The site considered here poses a problem of mixed chemistry: acidic and basic side chains alternate along a helix and the loop that follows it, close to a small hydrophobic patch. An antibody must accommodate both kinds of charge within one footprint. The target is a cytochrome c oxidase subunit from Streptophytina, and the binder is an antibody Fv.

Target sequence: MKEHIELKTAPADFRFPTANQTRHCFTRYIEFHRCLQAKGEESGECDKFARYYRSLCPGEWIERWNEQRENRTFPGPL

Starting Fv: VH: QVQLQQSGAELVRPGTSVKVSCKASGYISPSFRIEWIKQRPGQGLEWIGVIKFKKGTTNYNEKFRVKATLTADKSSSTAYMQLSSLTSDDSAVYFCARRALQYWGQGTLVTVSA VL: DIVMTQAAPSVPVTPGESVSISCRSSKSVLNDNGLEMLFWFLQRPGQSPQVLIYRASKRDSGVPDRFSGSGSGTAFTLRISRVEAEDVGVYYCMQGVQEPKTFGSGTRLEIK

This is the structural model for those sequences.
Amino acid sequence: MKEHIELKTAPADFRFPTANQTRHCFTRYIEFHRCLQAKGEESGECDKFARYYRSLCPGEWIERWNEQRENRTFPGPL
Amino acid sequence: QVQLQQSGAELVRPGTSVKVSCKASGYISPSFRIEWIKQRPGQGLEWIGVIKFKKGTTNYNEKFRVKATLTADKSSSTAYMQLSSLTSDDSAVYFCARRALQYWGQGTLVTVSA
Amino acid sequence: DIVMTQAAPSVPVTPGESVSISCRSSKSVLNDNGLEMLFWFLQRPGQSPQVLIYRASKRDSGVPDRFSGSGSGTAFTLRISRVEAEDVGVYYCMQGVQEPKTFGSGTRLEIK
């Protein structure tokens, strides 16, 4: 039986590797939604931001943040 | 921008049914949902219920569970509310709203008259 | 259901003055994440309600900073400084911590 091993803490040298990925993912998610606010959904200019955050963010985080925006509990400026 | 466009005013007889629509434009997230609110003339606001578009899941204020039926068409981004067995107490403006009532439709006046 | 109470049905005000509108809930509006799910809306004559304040104290986009929300637990206040003629309408509080969402009965702001 192969066990799935998940590291709960990053090595100290990497300081905040999970935190850096989280901030980067979060920033790209916000960039996309701000772009939609400014440009509208039919502008092609926002598609690159969508690809960015989808490549960086776990699906579970995206689902949670989508729910939070819909109920106005999102921790960012959206 | 996000806009909600509701169907026009309805004048209907008691005992009949009416169906009000609410079409969303703009960005539609996978968590998209529409909430419905009733306002009788000169009175306050009552929350009727919510429909989540992904699975058609609904939750109703118990006061409206028998009166109102919420449905959605994902392909057209349109929510519907059907009111059954109409009485004069159902005469009101009905609003749809989204994002925890951040965005509201223009309202649909339903008048139930014998 | 959580009962929302706005004790004052109307408040007269002279343009340029400040006014406070109170709202009480029968239960805490604090959600599991520590957020106060209390909202304020303005409904101008003939219009749909418009959100002013969400999460007790945060202004919605485009809402002037002369509108401010405060309070916690079960007691909340909307303050409007330097009231203008466009502020006329009915102000509602609402809780969004549990379904059904429930509204106060409204407080009408009237210019004298």

Every structure and outcome below reflects how a predictive model sees the interface, and none is an experimental measurement. Residues are numbered sequentially along each chain, not by an antibody scheme. Each design is made from, and compared with, the best one so far, called the template.

Design 1 changes heavy-chain arginine 99 to serine and light-chain arginine 55 to tyrosine, and is predicted to be strongly deleterious. In the template, these arginines hydrogen-bond to the backbone of target Arg69 and Phe74, respectively. The variant cannot be placed reliably on the target, so neither replacement can be singled out.

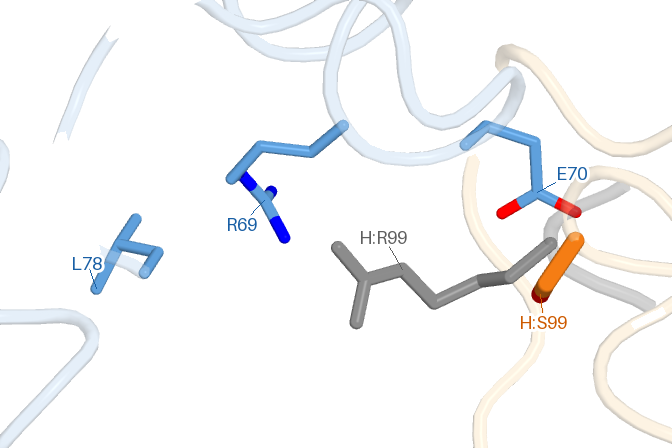
Heavy-chain arginine 99 (gray, old) to serine (orange, new), with target Arg69, Glu70 and Leu78 in blue. Throughout, dashed lines are the polar contacts of just the one model drawn; the text counts only contacts that most of the models share.

Design 2, with heavy-chain proline 30 to serine and serine 31 to glycine, is predicted to bind better. Ser30 hydrogen-bonds to target Asn66, which the proline only grazes, while Gly31 gives up a hydrogen bond to target Glu67. Heavy-chain Ser29 also settles against Asn66, and heavy-chain Lys54 gains a salt bridge to target Glu63. A more flexible CDR-H1 may fit the helix better. Both replacements are carried forward.

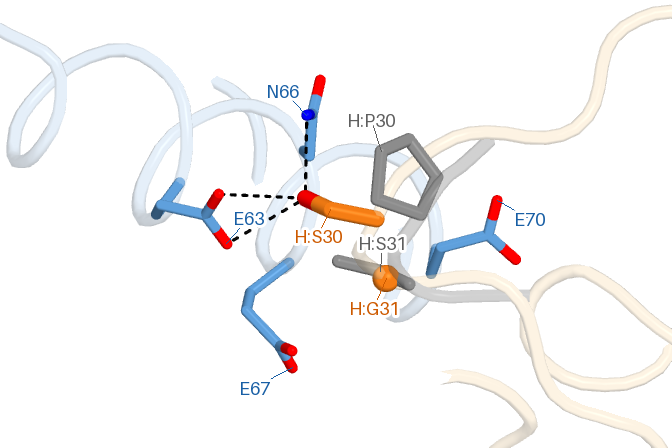
Heavy-chain proline 30 to serine and serine 31 to glycine, with target Glu63, Asn66, Glu67 and Glu70.

Design 3 takes heavy-chain serine 30 to alanine and arginine 33 to aspartate; the predicted effect is negative. The hydrogen bond to target Asn66 and the salt bridge to target Glu67 disappear, and the binding pose shifts. Asp33 makes a backbone hydrogen bond to target Glu70 but brings a like charge near it, probably at a cost.

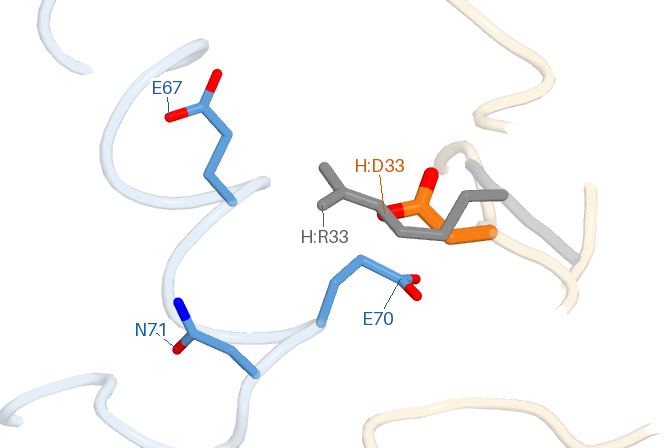
Heavy-chain arginine 33 to aspartate, with target Glu67, Glu70 and Asn71.

Design 4 combines heavy-chain tyrosine 27 to serine and lysine 54 to arginine with light-chain arginine 55 to glutamate, and is predicted to bind worse. Ser27 keeps the backbone hydrogen bond to target Glu41 but loses the ring's packing against target Phe32, His33 and Leu36. This seems the likeliest cause, since heavy-chain Arg54 preserves the salt bridge and light-chain position 55 makes only marginal contact either way.

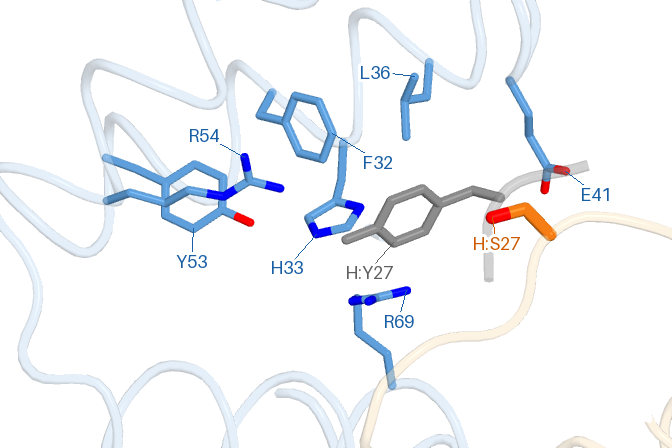
Heavy-chain tyrosine 27 to serine, with target Phe32, His33, Leu36 and Glu41.

In design 5, heavy-chain serine 29 to aspartate and light-chain arginine 55 to isoleucine are together predicted to be neutral. Asp29 still rests against target Asn66 and adds a salt bridge to target Arg69, perhaps offset by repulsion from neighbouring Glu70. Ile55 only brushes target Arg72. The template is unchanged.

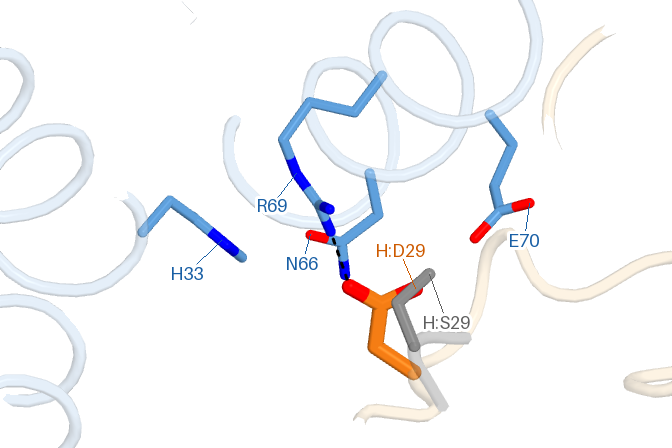
Heavy-chain serine 29 to aspartate, with target Asn66, Arg69 and Glu70.

Design 6 introduces heavy-chain glycine 31 to arginine with light-chain tyrosine 54 to histidine and aspartate 60 to methionine, and is predicted to be very harmful. In the template, Tyr54 lies against target Arg72 and Asp60 pairs with its charge, while Gly31 sits close to the target helix. No dependable complex emerges to show which change matters.

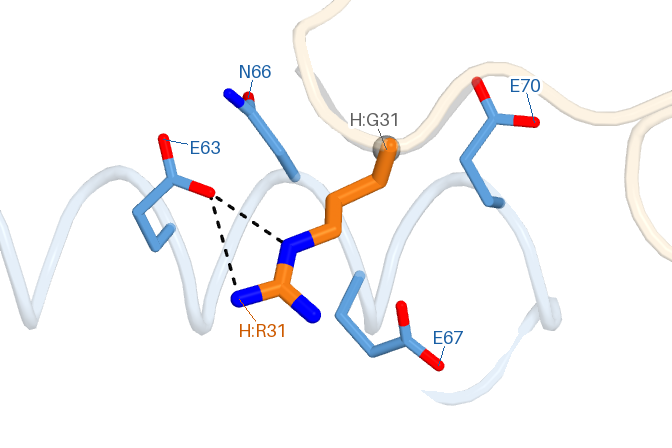
Heavy-chain glycine 31 to arginine, with target Glu63, Asn66, Glu67 and Glu70.

Design 7 pairs heavy-chain glycine 31 to arginine with light-chain tyrosine 54 to asparagine, and is predicted to bind far worse. The binding geometry is again uncertain, although light-chain Asp60 is retained. Arginine may crowd the helix, or target Arg72 may need a large ring beside it; these designs do not separate the two.

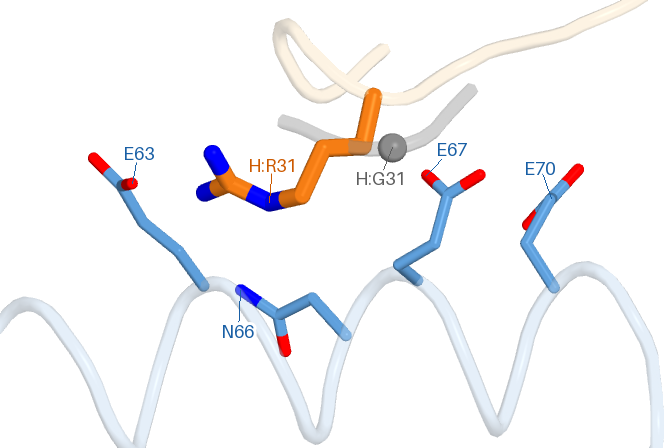
Heavy-chain glycine 31 to arginine, beside target Glu63, Asn66, Glu67 and Glu70.

For design 8, heavy-chain phenylalanine 32 to leucine and lysine 54 to arginine, the predicted effect is negative. Direct contacts do not explain this: position 32 still skims target Glu70, and position 54 still pairs with target Glu63. The cost may be indirect, as heavy-chain Tyr27 trades packing against target Phe32 and Glu41 for Gln37.

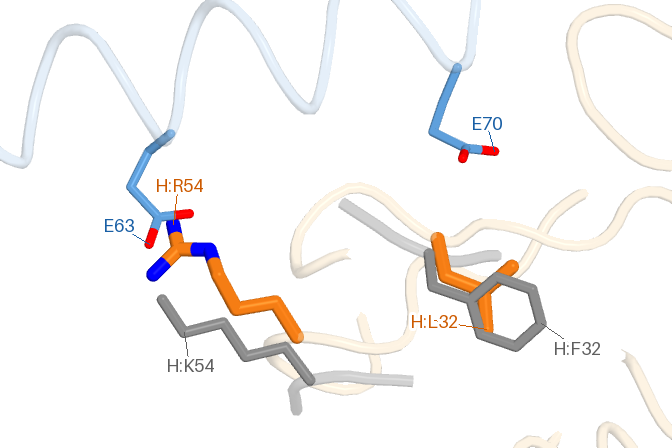
Heavy-chain phenylalanine 32 to leucine and lysine 54 to arginine, with target Glu63 and Glu70.

Design 9 changes heavy-chain serine 29 to asparagine and light-chain tyrosine 54 to histidine, and is predicted to be deleterious. Yet both positions keep their packing, Asn29 adds a hydrogen bond to target Glu70, and His54 adds one to target Arg72. The contacts offer no clear explanation, though new hydrogen bonds need not repay the cost of shedding water.

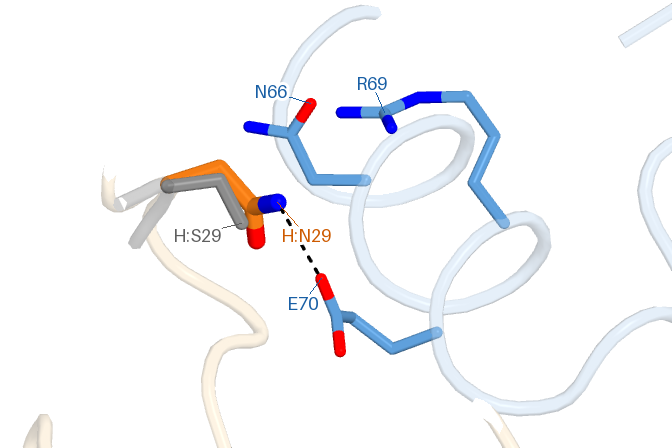
Heavy-chain serine 29 to asparagine, with target Asn66, Arg69 and Glu70.

With heavy-chain tyrosine 27 to arginine and light-chain aspartate 60 to proline, design 10 is predicted to bind worse. Arg27 still lies against target Phe32 and Leu36 and forms a salt bridge to target Asp47, but leaves His33. Pro60 forfeits the salt bridge to target Arg72. New hydrogen bonds to that arginine from heavy-chain Gln102 and light-chain Tyr54 apparently do not make up for these losses.

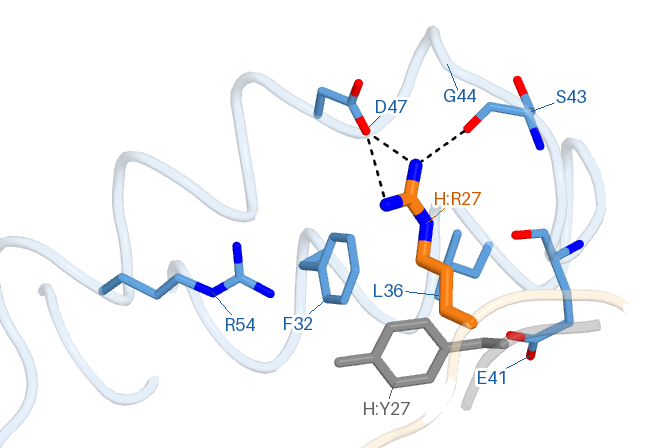
Heavy-chain tyrosine 27 to arginine, with target Phe32, Leu36, Glu41, Ser43 and Asp47.

Design 11, heavy-chain tyrosine 27 to asparagine and alanine 100 to tyrosine, is predicted to be harmful. Asn27 scarcely reaches target Phe32, Leu36 and Glu41. Tyr100 reproduces alanine's backbone hydrogen bond to target Glu70 and its packing against Asn71 and Arg72, which points to the loss at position 27 as the more probable cause.

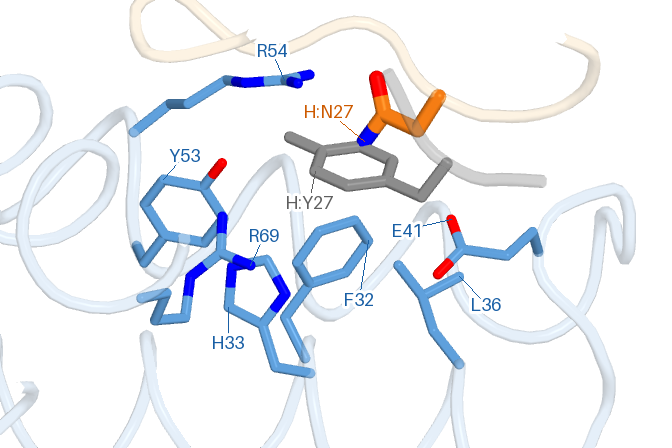
Heavy-chain tyrosine 27 to asparagine, with target Phe32, His33, Leu36 and Glu41.

Design 12 combines heavy-chain serine 29 to aspartate with light-chain tyrosine 54 to tryptophan, and is predicted to be beneficial. Asp29 again pairs with target Arg69 near Glu70, and Trp54 keeps the packing against target Arg72, although heavy-chain Arg33 loses its salt bridge to target Glu67. Given the neutral design 5, the broader ring may be responsible, but it is never tested alone. Both replacements enter the template.

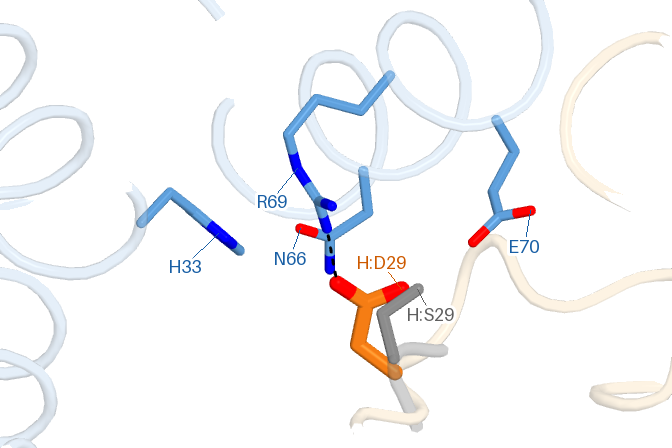
Heavy-chain serine 29 to aspartate, beside target His33, Asn66, Arg69 and Glu70.

Design 13 carries heavy-chain glycine 26 to aspartate and tyrosine 27 to aspartate, plus light-chain asparagine 33 to threonine; the predicted effect is negative. Both aspartates approach target Glu41, presumably with repulsion, and packing against the hydrophobic patch is lost. Light-chain position 33 has no stable contact before or after. Heavy-chain Arg33 regains its salt bridge, evidently too little to compensate.

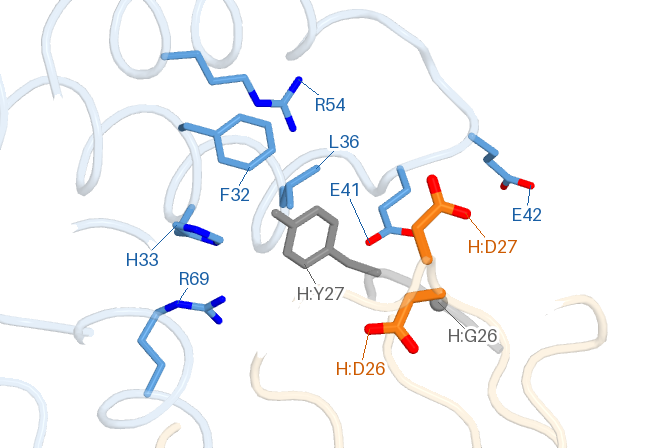
Heavy-chain glycine 26 and tyrosine 27 to aspartate, with target Phe32, His33, Leu36, Glu41 and Glu42.

In design 14, heavy-chain arginine 99 to serine and light-chain asparagine 33 to glutamine are predicted to be helpful. Ser99 removes a positive charge near target Arg69 and hydrogen-bonds to target Glu70, while the longer Gln33 reaches the backbone of target Thr73. Both are kept. The outcome of design 1, which also has Ser99, may therefore reflect its other replacement or its different template.

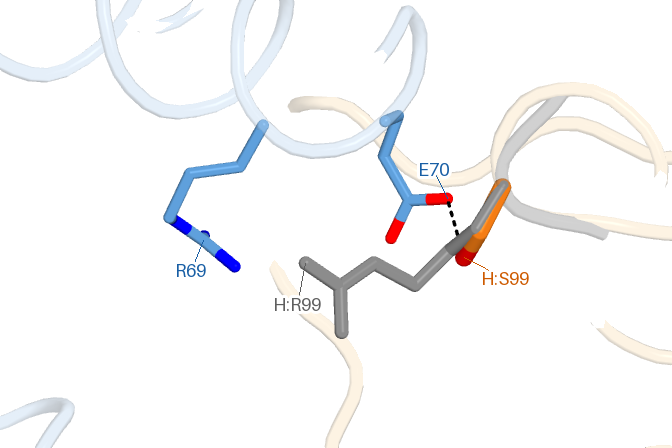
Heavy-chain arginine 99 to serine, with target Arg69 and Glu70.

Design 15 changes heavy-chain serine 30 to proline, glycine 31 to serine and serine 99 to arginine, and is predicted to bind much worse. Restoring these starting residues removes hydrogen bonds to target Asn66 and Glu70. Renewed packing by Ser31 and a bond from Arg99 to the backbone of target Arg69 appear to be poor substitutes.

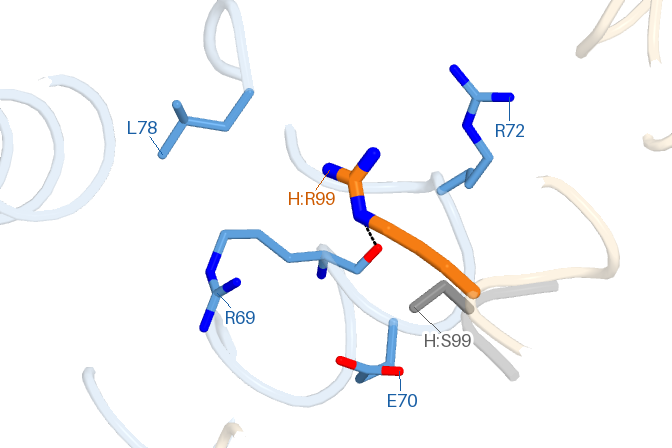
Heavy-chain serine 99 to arginine, with target Arg69, Glu70, Arg72 and Leu78.

Design 16 brings together heavy-chain serine 99 to tyrosine and leucine 101 to glycine with light-chain leucine 35 to tyrosine, and the predicted effect is positive. Tyr99 exchanges hydrogen bonding for packing against target Arg69 and Glu70. Tyr35 maintains contact with target Thr73, and position 101 still has no lasting contact. Heavy-chain Arg33 and Arg98 now press against Glu70, and light-chain Phe39 against target Arg72, while heavy-chain Ala100 loses its packing. The gain may come from this collective rearrangement, and all three replacements are retained.

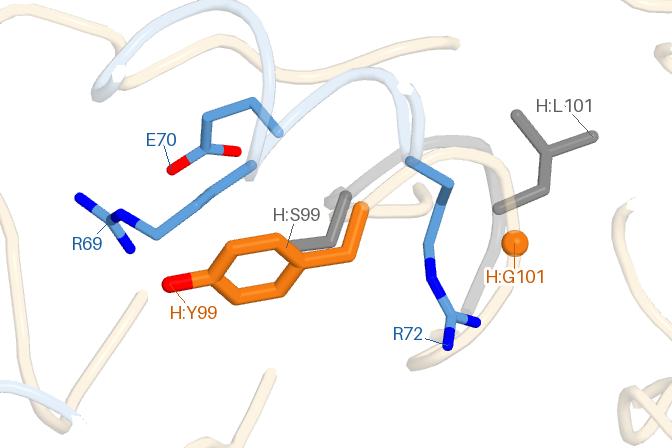
Heavy-chain serine 99 to tyrosine and leucine 101 to glycine, with target Arg69, Glu70 and Arg72.

Design 16 is the best overall, with a confidently modelled interface, and is predicted to bind far better than the starting Fv.

Final Fv: VH: QVQLQQSGAELVRPGTSVKVSCKASGYIDSGFRIEWIKQRPGQGLEWIGVIKFKKGTTNYNEKFRVKATLTADKSSSTAYMQLSSLTSDDSAVYFCARYAGQYWGQGTLVTVSA VL: DIVMTQAAPSVPVTPGESVSISCRSSKSVLNDQGYEMLFWFLQRPGQSPQVLIWRASKRDSGVPDRFSGSGSGTAFTLRISRVEAEDVGVYYCMQGVQEPKTFGSGTRLEIK

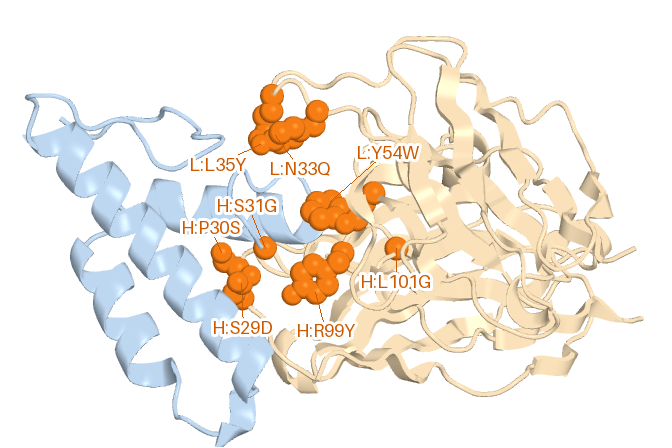
The final complex, with the target pale blue, the binder pale orange and side chains that differ from the start as orange spheres.

For this target, the predictions favor aromatic side chains on both flanks of a polar centre. Heavy-chain Tyr27 covers target Phe32, His33 and Leu36, while light-chain Trp54 lies against target Arg72, with light-chain Asp60 supplying the countercharge. Along the target helix, they favor heavy-chain Asp29 facing Arg69, a small hydrogen-bonding Ser30 facing Asn66 with glycine next to it, and basic heavy-chain Lys54 and Arg98 facing Glu63 and Glu70. Uncharged tyrosine or serine at heavy-chain position 99 features in the best designs, as does light-chain Gln33, which reaches the target backbone.

The predictions disfavor designs that remove the ring at heavy-chain position 27, put acids beside target Glu41 or at heavy-chain position 33, place arginine at heavy-chain position 31, shrink light-chain residue 54 or give up light-chain Asp60. Because every replacement is tested alongside others, these preferences are best supported as combinations.